# Side-chain preferences of a minibinder against endoribonuclease VapD 2

The target was the bacterial endoribonuclease VapD 2.

Target sequence: MYAILFELDTNCLNDNYEGNTYHNSYKLVNDFMIENGFTWKQGSVYFGGANIDAVTCVLVVQKLSKKYPWFSTCVKDVRMLRIEENNDLLPAIS

Starting binder sequence: SLFMRKFKGALYKVAKAVAEFADEDASEEEIDKLYNKLAKVGDKLEKDGSKKGQELAKREFRKILMGVSDDEKVKGLASALTAALAPIIDKHYQ

The two are predicted to dock like this:
Amino acid sequence: MYAILFELDTNCLNDNYEGNTYHNSYKLVNDFMIENGFTWKQGSVYFGGANIDAVTCVLVVQKLSKKYPWFSTCVKDVRMLRIEENNDLLPAIS
Amino acid sequence: SLFMRKFKGALYKVAKAVAEFADEDASEEEIDKLYNKLAKVGDKLEKDGSKKGQELAKREFRKILMGVSDDEKVKGLASALTAALAPIIDKHYQ
């Protein structure tokens, strides 16, 4: 299983995103990632489904940057992580 | 094999993405030419799936994809997609 994580520069978004507020840019990215087979976890962390391989992750990020040019302009970090295990730790503190 | 069929599907997606990024007017012939180079490496990997054969295939994929264009943006995509092929190979042969 793969996850995509990113961090956007909000000052850059204010200058480059044409909407009323940069918060809308995060919604656009969220909608795009969900449409492409990812599940939002928290912040800017998206988990791919069982059939999402590493090539698809690269292509989805490339497609995202083509659809929203401000994404590549303003991204501070974007990475793909291979997840071997995904364990819920809430039971350990409940 | 089911793996090789899916893997060649990934190789086609890689060929299409790199060729079109290098030249948005890339023809089906240009995409197929790049794909056929990658598919031949896939055939070699199928015949020799040893660790040595796997490493040779990774090196050959990199050589082919990095050779498509001298444009640094195209090389960046080629490098990312080359790196994404490695875990697909590693997972199958582990």

All structures and binding outcomes described here were computed rather than measured.

## Helix 4 and the patch around target Val55

The first trial combined A80F, A84F and I88N in binder helix 4. Ala80 had rested against target Val58, Ala84 against Ala54 and Val55, and Ile88 against Asp53 and Val55. The variant was predicted to bind far more weakly than the starting design, which remained the template for further edits. It could not be placed reliably on the target. The phenylalanines may have been too bulky, although no single edit could be blamed.

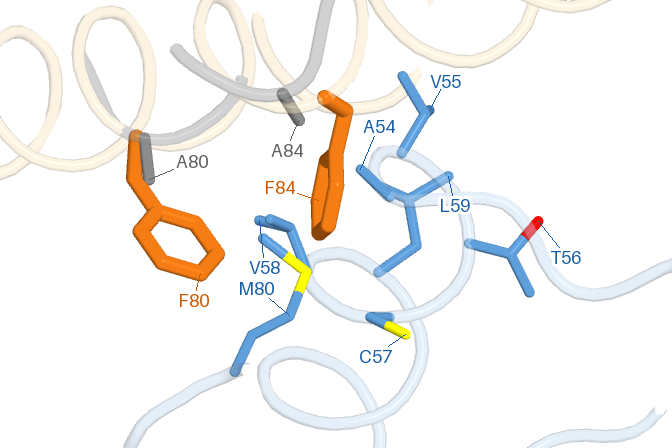
A84F and A80F laid onto the template's pose near target Ala54, Val55 and Val58, with old side chains gray, new ones orange and target residues blue. Throughout, dashed lines are the polar contacts of just the one model drawn; only those that persist from model to model count as bonds in the text.

Trial 2 made only A84I, replacing the methyl group that met target Ala54 and Val55. The result was far inferior by the score and gave no dependable binding geometry. Isoleucine is also nonpolar, so its size and branching were the likely problem.

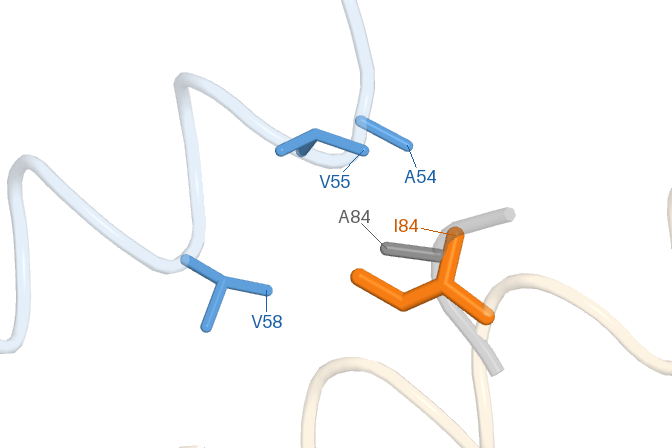
A84I beside target Ala54, Val55 and Val58.

In trial 3, A84M put a flexible, unbranched side chain at the same contact with target Ala54 and Val55. Predicted binding was again far weaker, and the model of the complex was uncertain. Branching alone therefore seemed an insufficient explanation, and lack of room a better one.

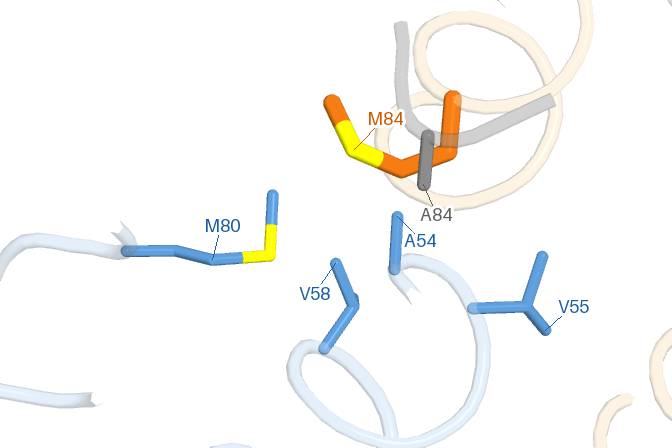
A84M near target Ala54, Val55, Val58 and Met80.

Trial 4 joined A17Y in helix 1 with L77S and A80F in helix 4. Ala17 had grazed target Leu59 and Gln62, while Leu77 lay against Gln62 and Ala80 against Val58. This design was far inferior by the score and had no reliable placement. Crowding by either aromatic ring, or loss of the leucine contact, could have been responsible.

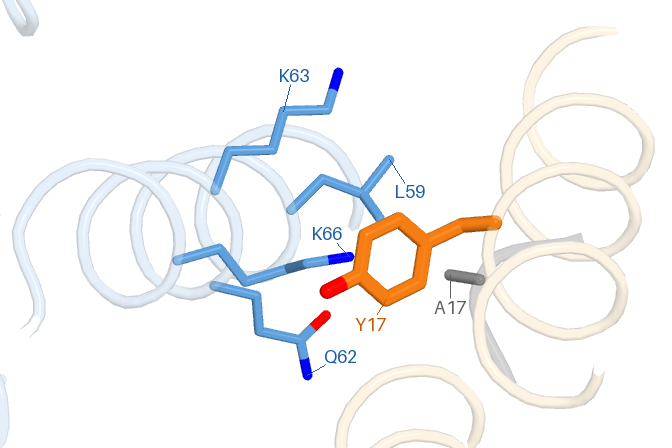
A17Y with target Leu59, Gln62, Lys63 and Lys66.

Trial 5, I88G, removed the side chain that contacted target Asp53 and Val55. Predicted binding was about the same, and the template kept its isoleucine. Gly88 made no lasting contact, which suggested that the isoleucine's packing contributed little.

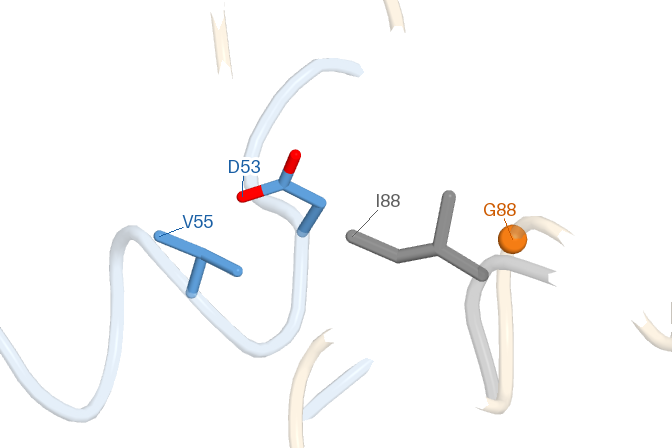
I88G opposite target Asp53 and Val55.

## The polar rim and the surface beyond it

Trial 6 introduced F21E in helix 1, where the phenylalanine had only brushed target Gln62 and Lys66. The variant was predicted to bind more tightly and became the template. Glu21 formed a hydrogen bond with Gln62 and a salt bridge with Lys66. A carboxylate probably suited these neighbors, an amide and a positive charge, better than a nonpolar ring had.

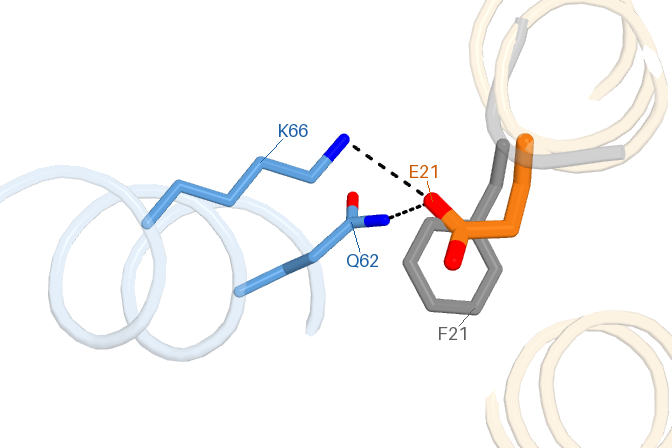
F21E facing target Gln62 and Lys66.

In trial 7, P87E replaced a helix 4 proline that made marginal contact with target Tyr2 and Ala54. Superior by the score, this design was carried forward. Glu87 hydrogen-bonded to Tyr2, formed a salt bridge with target Arg82, and lay against both residues and Ala54. Binder Gln94 also gained a hydrogen bond to Arg82. The benefit may have come from these contacts, from removing a proline that disrupts helical hydrogen bonding, or from both.

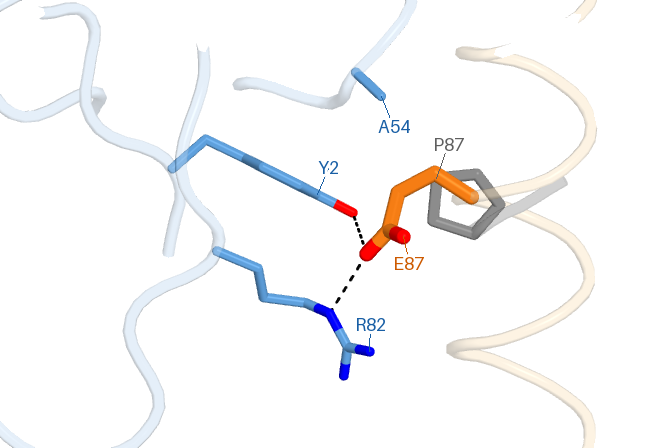
P87E among target Tyr2, Ala54 and Arg82.

Trial 8, E72K, reversed a charge at a helix 4 position with no persistent target contact. Predicted binding was essentially unchanged, and the edit was not kept. Lys72 likewise found no partner on the target, presumably lying too far away for its charge to matter.

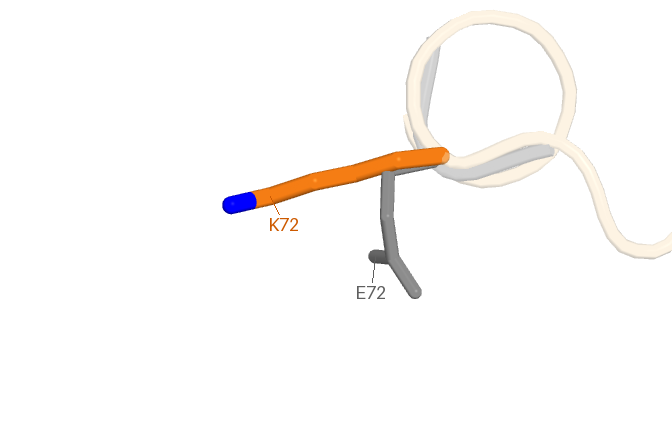
E72K, with no target residue close enough to draw.

Trial 9 made G42A in helix 2, where the glycine lay outside the interface. The variant was comparable by the score, so the template stood. Alanine generally favors helices more than glycine does, but Ala42 did not engage the target and brought no evident benefit.

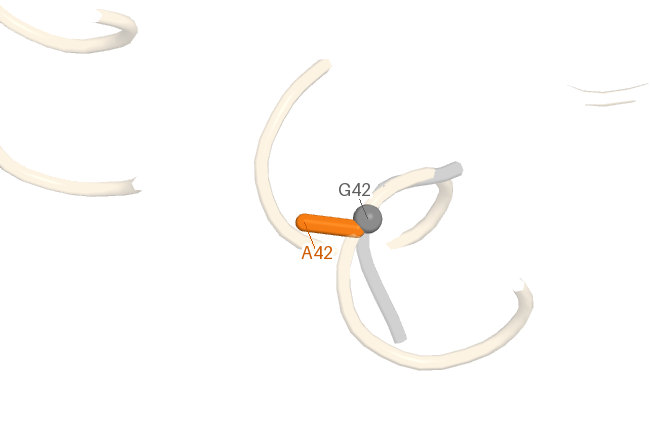
G42A, with no target residue in range.

Trial 10 combined A10G, L81A and E87R. Ala10 had contacted target Val55, Leu81 had covered Val58 and Leu59, and Glu87 had engaged Tyr2, Ala54 and Arg82. The design was predicted to bind more weakly and was set aside. Only glancing contacts remained, from Gly10 to Val55, Ala81 to Val58, and Arg87 to target Tyr2, Ala54 and Met80. Binder Gln94 lost its hydrogen bond to Arg82. Reduced hydrophobic packing and a positive charge near Arg82 were both plausible causes, which this trial could not separate.

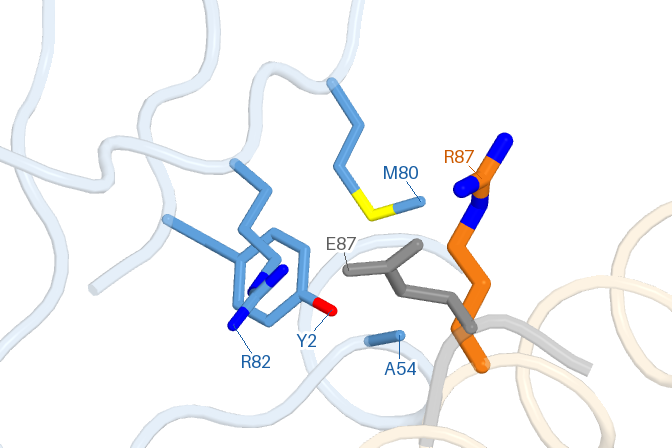
E87R near target Tyr2, Ala54, Met80 and Arg82.

In trial 11, E29K changed a helix 2 glutamate that had no regular partner on the target. Predicted binding stayed about level, and the template was retained. Lys29 also remained out of contact, which probably explained the indifference to charge.

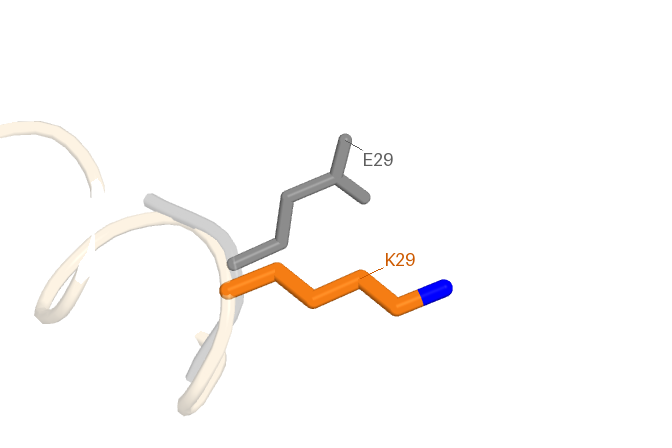
E29K, with no target residue near enough to show.

## The hydrophobic center and its edges

Trial 12 returned to the alanine facing target Ala54 and Val55, with A84W. By the score the variant was far inferior, and no trustworthy bound arrangement emerged. Tryptophan thus behaved like isoleucine and methionine, suggesting that helix 4 approached the target too closely here to admit a large side chain.

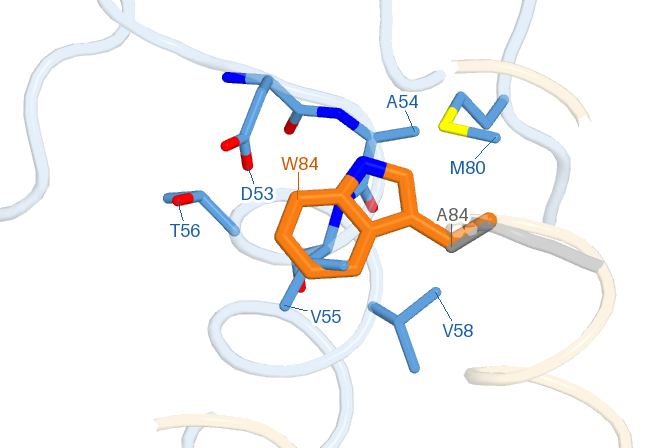
A84W laid onto the template's pose near target Asp53, Ala54, Val55 and Val58.

Trial 13 brought together G42A, K47A and E87S. Gly42 and Lys47 in helix 2 had no sustained target contacts, whereas Glu87 met Tyr2, Ala54 and Arg82. The combination was predicted to bind more tightly, and all three edits entered the template. Ser87 kept the hydrogen bond and packing with Tyr2 but lacked the salt bridge, and binder Ile88 gained contact with Ala54. Neither new alanine engaged the target. The smaller serine may have let the helix settle more favorably, but this trial alone could not assign the credit.

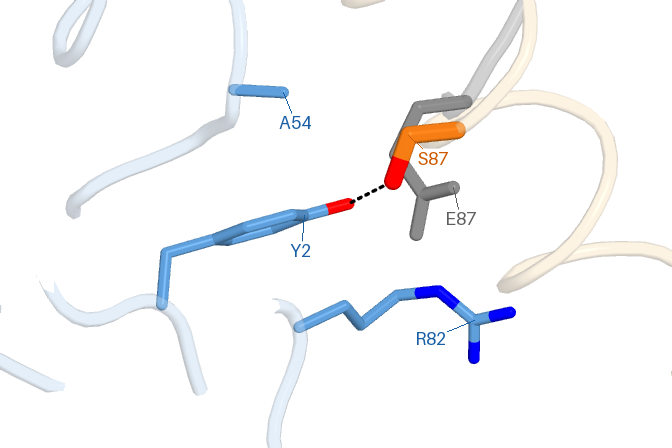
E87S beside target Tyr2, Ala54 and Arg82.

Trial 14, A80K, lengthened and charged the side chain that rested on target Val58. Binding was predicted to be far weaker, and the edit was dropped. Lys80 still reached Val58, but binder Ser87 and Ile88 lost their packing against target Tyr2 and Ala54, respectively. A long, charged residue on this nonpolar surface probably displaced the helix.

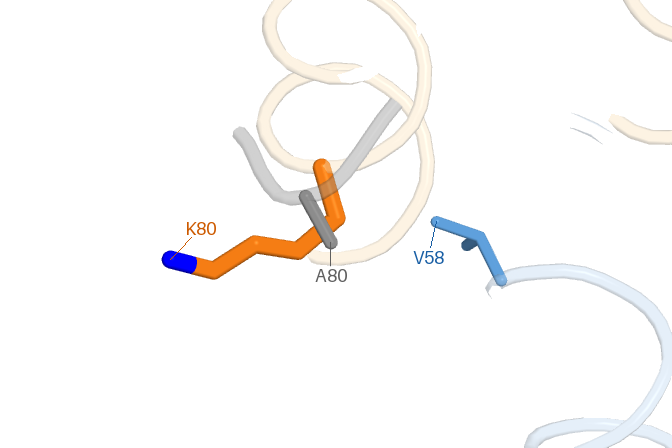
A80K against target Val58.

In trial 15, A80S added a hydroxyl at the same contact with target Val58. The two designs were about equal by the score, and alanine stayed. Ser80 preserved the contact, implying that small size mattered more here than strict hydrophobicity.

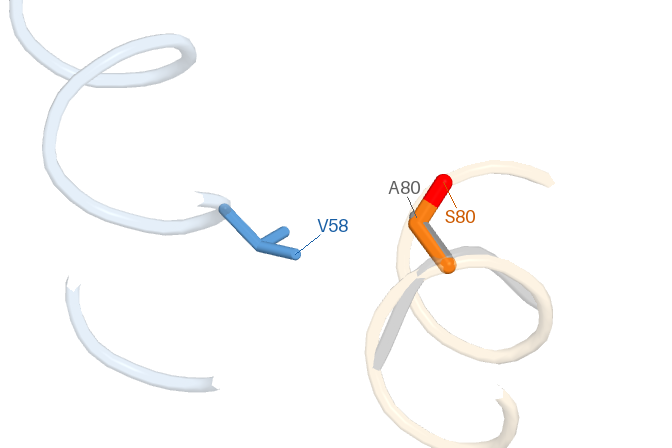
A80S against target Val58.

Trial 16 made A10W at the helix 1 alanine adjoining target Val55. The variant was inferior by the score and was not adopted. Trp10 contacted target Asp53 and Val55, and binder Lys91 gained a salt bridge with Asp53, but binder Leu85 lost its contact with Val55. The large ring may have disturbed central packing that was worth more than the added interactions.

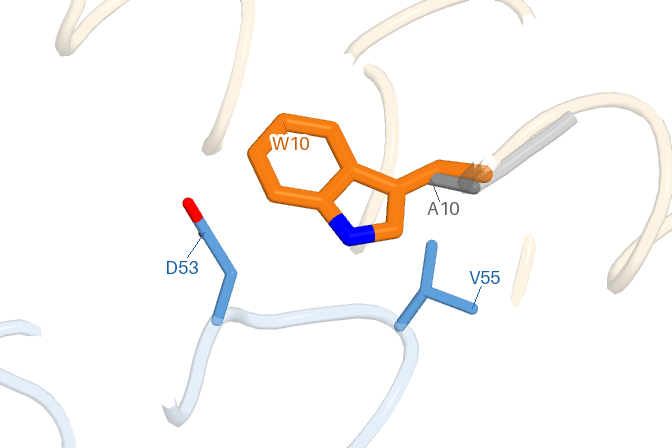
A10W next to target Asp53 and Val55.

Trial 17, S87E, restored glutamate in place of the serine bonded to target Tyr2, leaving binder Ala42 and Ala47 intact. This design was predicted to bind more weakly, so serine was retained. Glu87 kept the Tyr2 hydrogen bond and recovered its contact with target Ala54 and salt bridge with Arg82, while binder Ile88 lost Ala54. The single edit showed that serine was preferred in this background, although the contacts did not fully explain why. The salt bridge may not have repaid the cost of accommodating and desolvating glutamate.

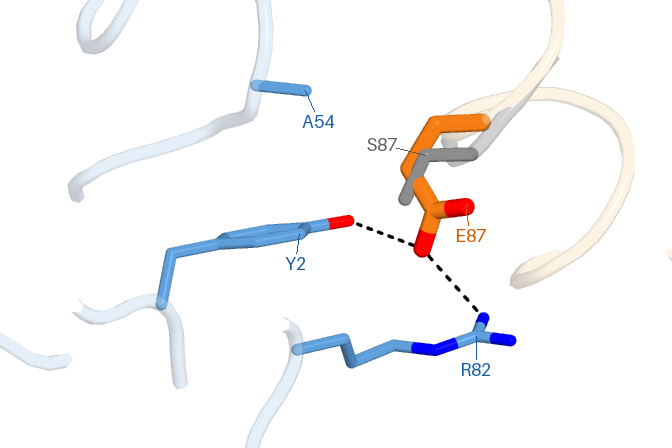
S87E with target Tyr2, Ala54 and Arg82.

## The interface as a whole

The best design was the template from trial 13, which differed from the start by F21E, G42A, K47A and P87S. It was predicted to bind far more tightly than the starting design, with a confidently modelled interface.

Final binder sequence: SLFMRKFKGALYKVAKAVAEEADEDASEEEIDKLYNKLAKVADKLEADGSKKGQELAKREFRKILMGVSDDEKVKGLASALTAALASIIDKHYQ

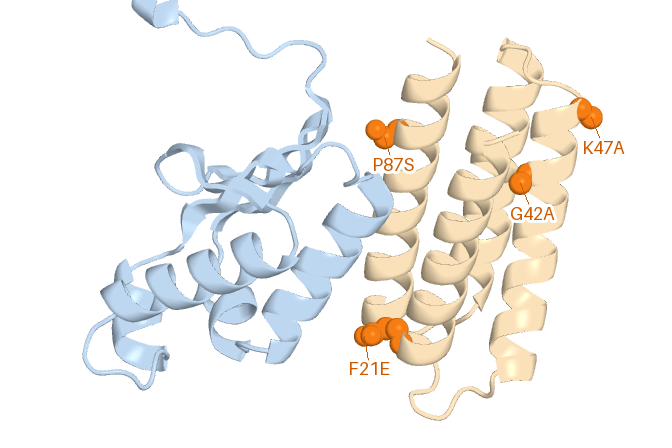
The final complex, with the target pale blue, the binder pale orange and side chains that differ from the start as orange spheres.

The predictions favored a close, largely nonpolar fit over target Ala54, Val55, Val58 and Leu59, supplied by binder Ala10, Val14, Ala80, Leu81, Ala84 and Leu85, with Leu77 alongside on target Gln62. The valine and leucines were never edited alone, so their importance was inferred mainly from contacts. The clearest preference was for small residues: alanine at binder position 84, alanine or serine at 80, and alanine over tryptophan at 10.

At the rim, the predictions favored glutamate at binder position 21, paired with target Gln62 and Lys66, and a small hydrogen-bonding residue at 87, facing target Tyr2. In the final model, binder Lys91 also lay against target Arg82 and binder Gln94 hydrogen-bonded to target Glu84, though neither was varied. The Ile88 side chain was dispensable in the starting binder, and charge reversals at positions 29 and 72 made little difference. Above all, the predictions argued against added bulk at positions 80 and 84, and against assuming that an extra salt bridge would improve a design.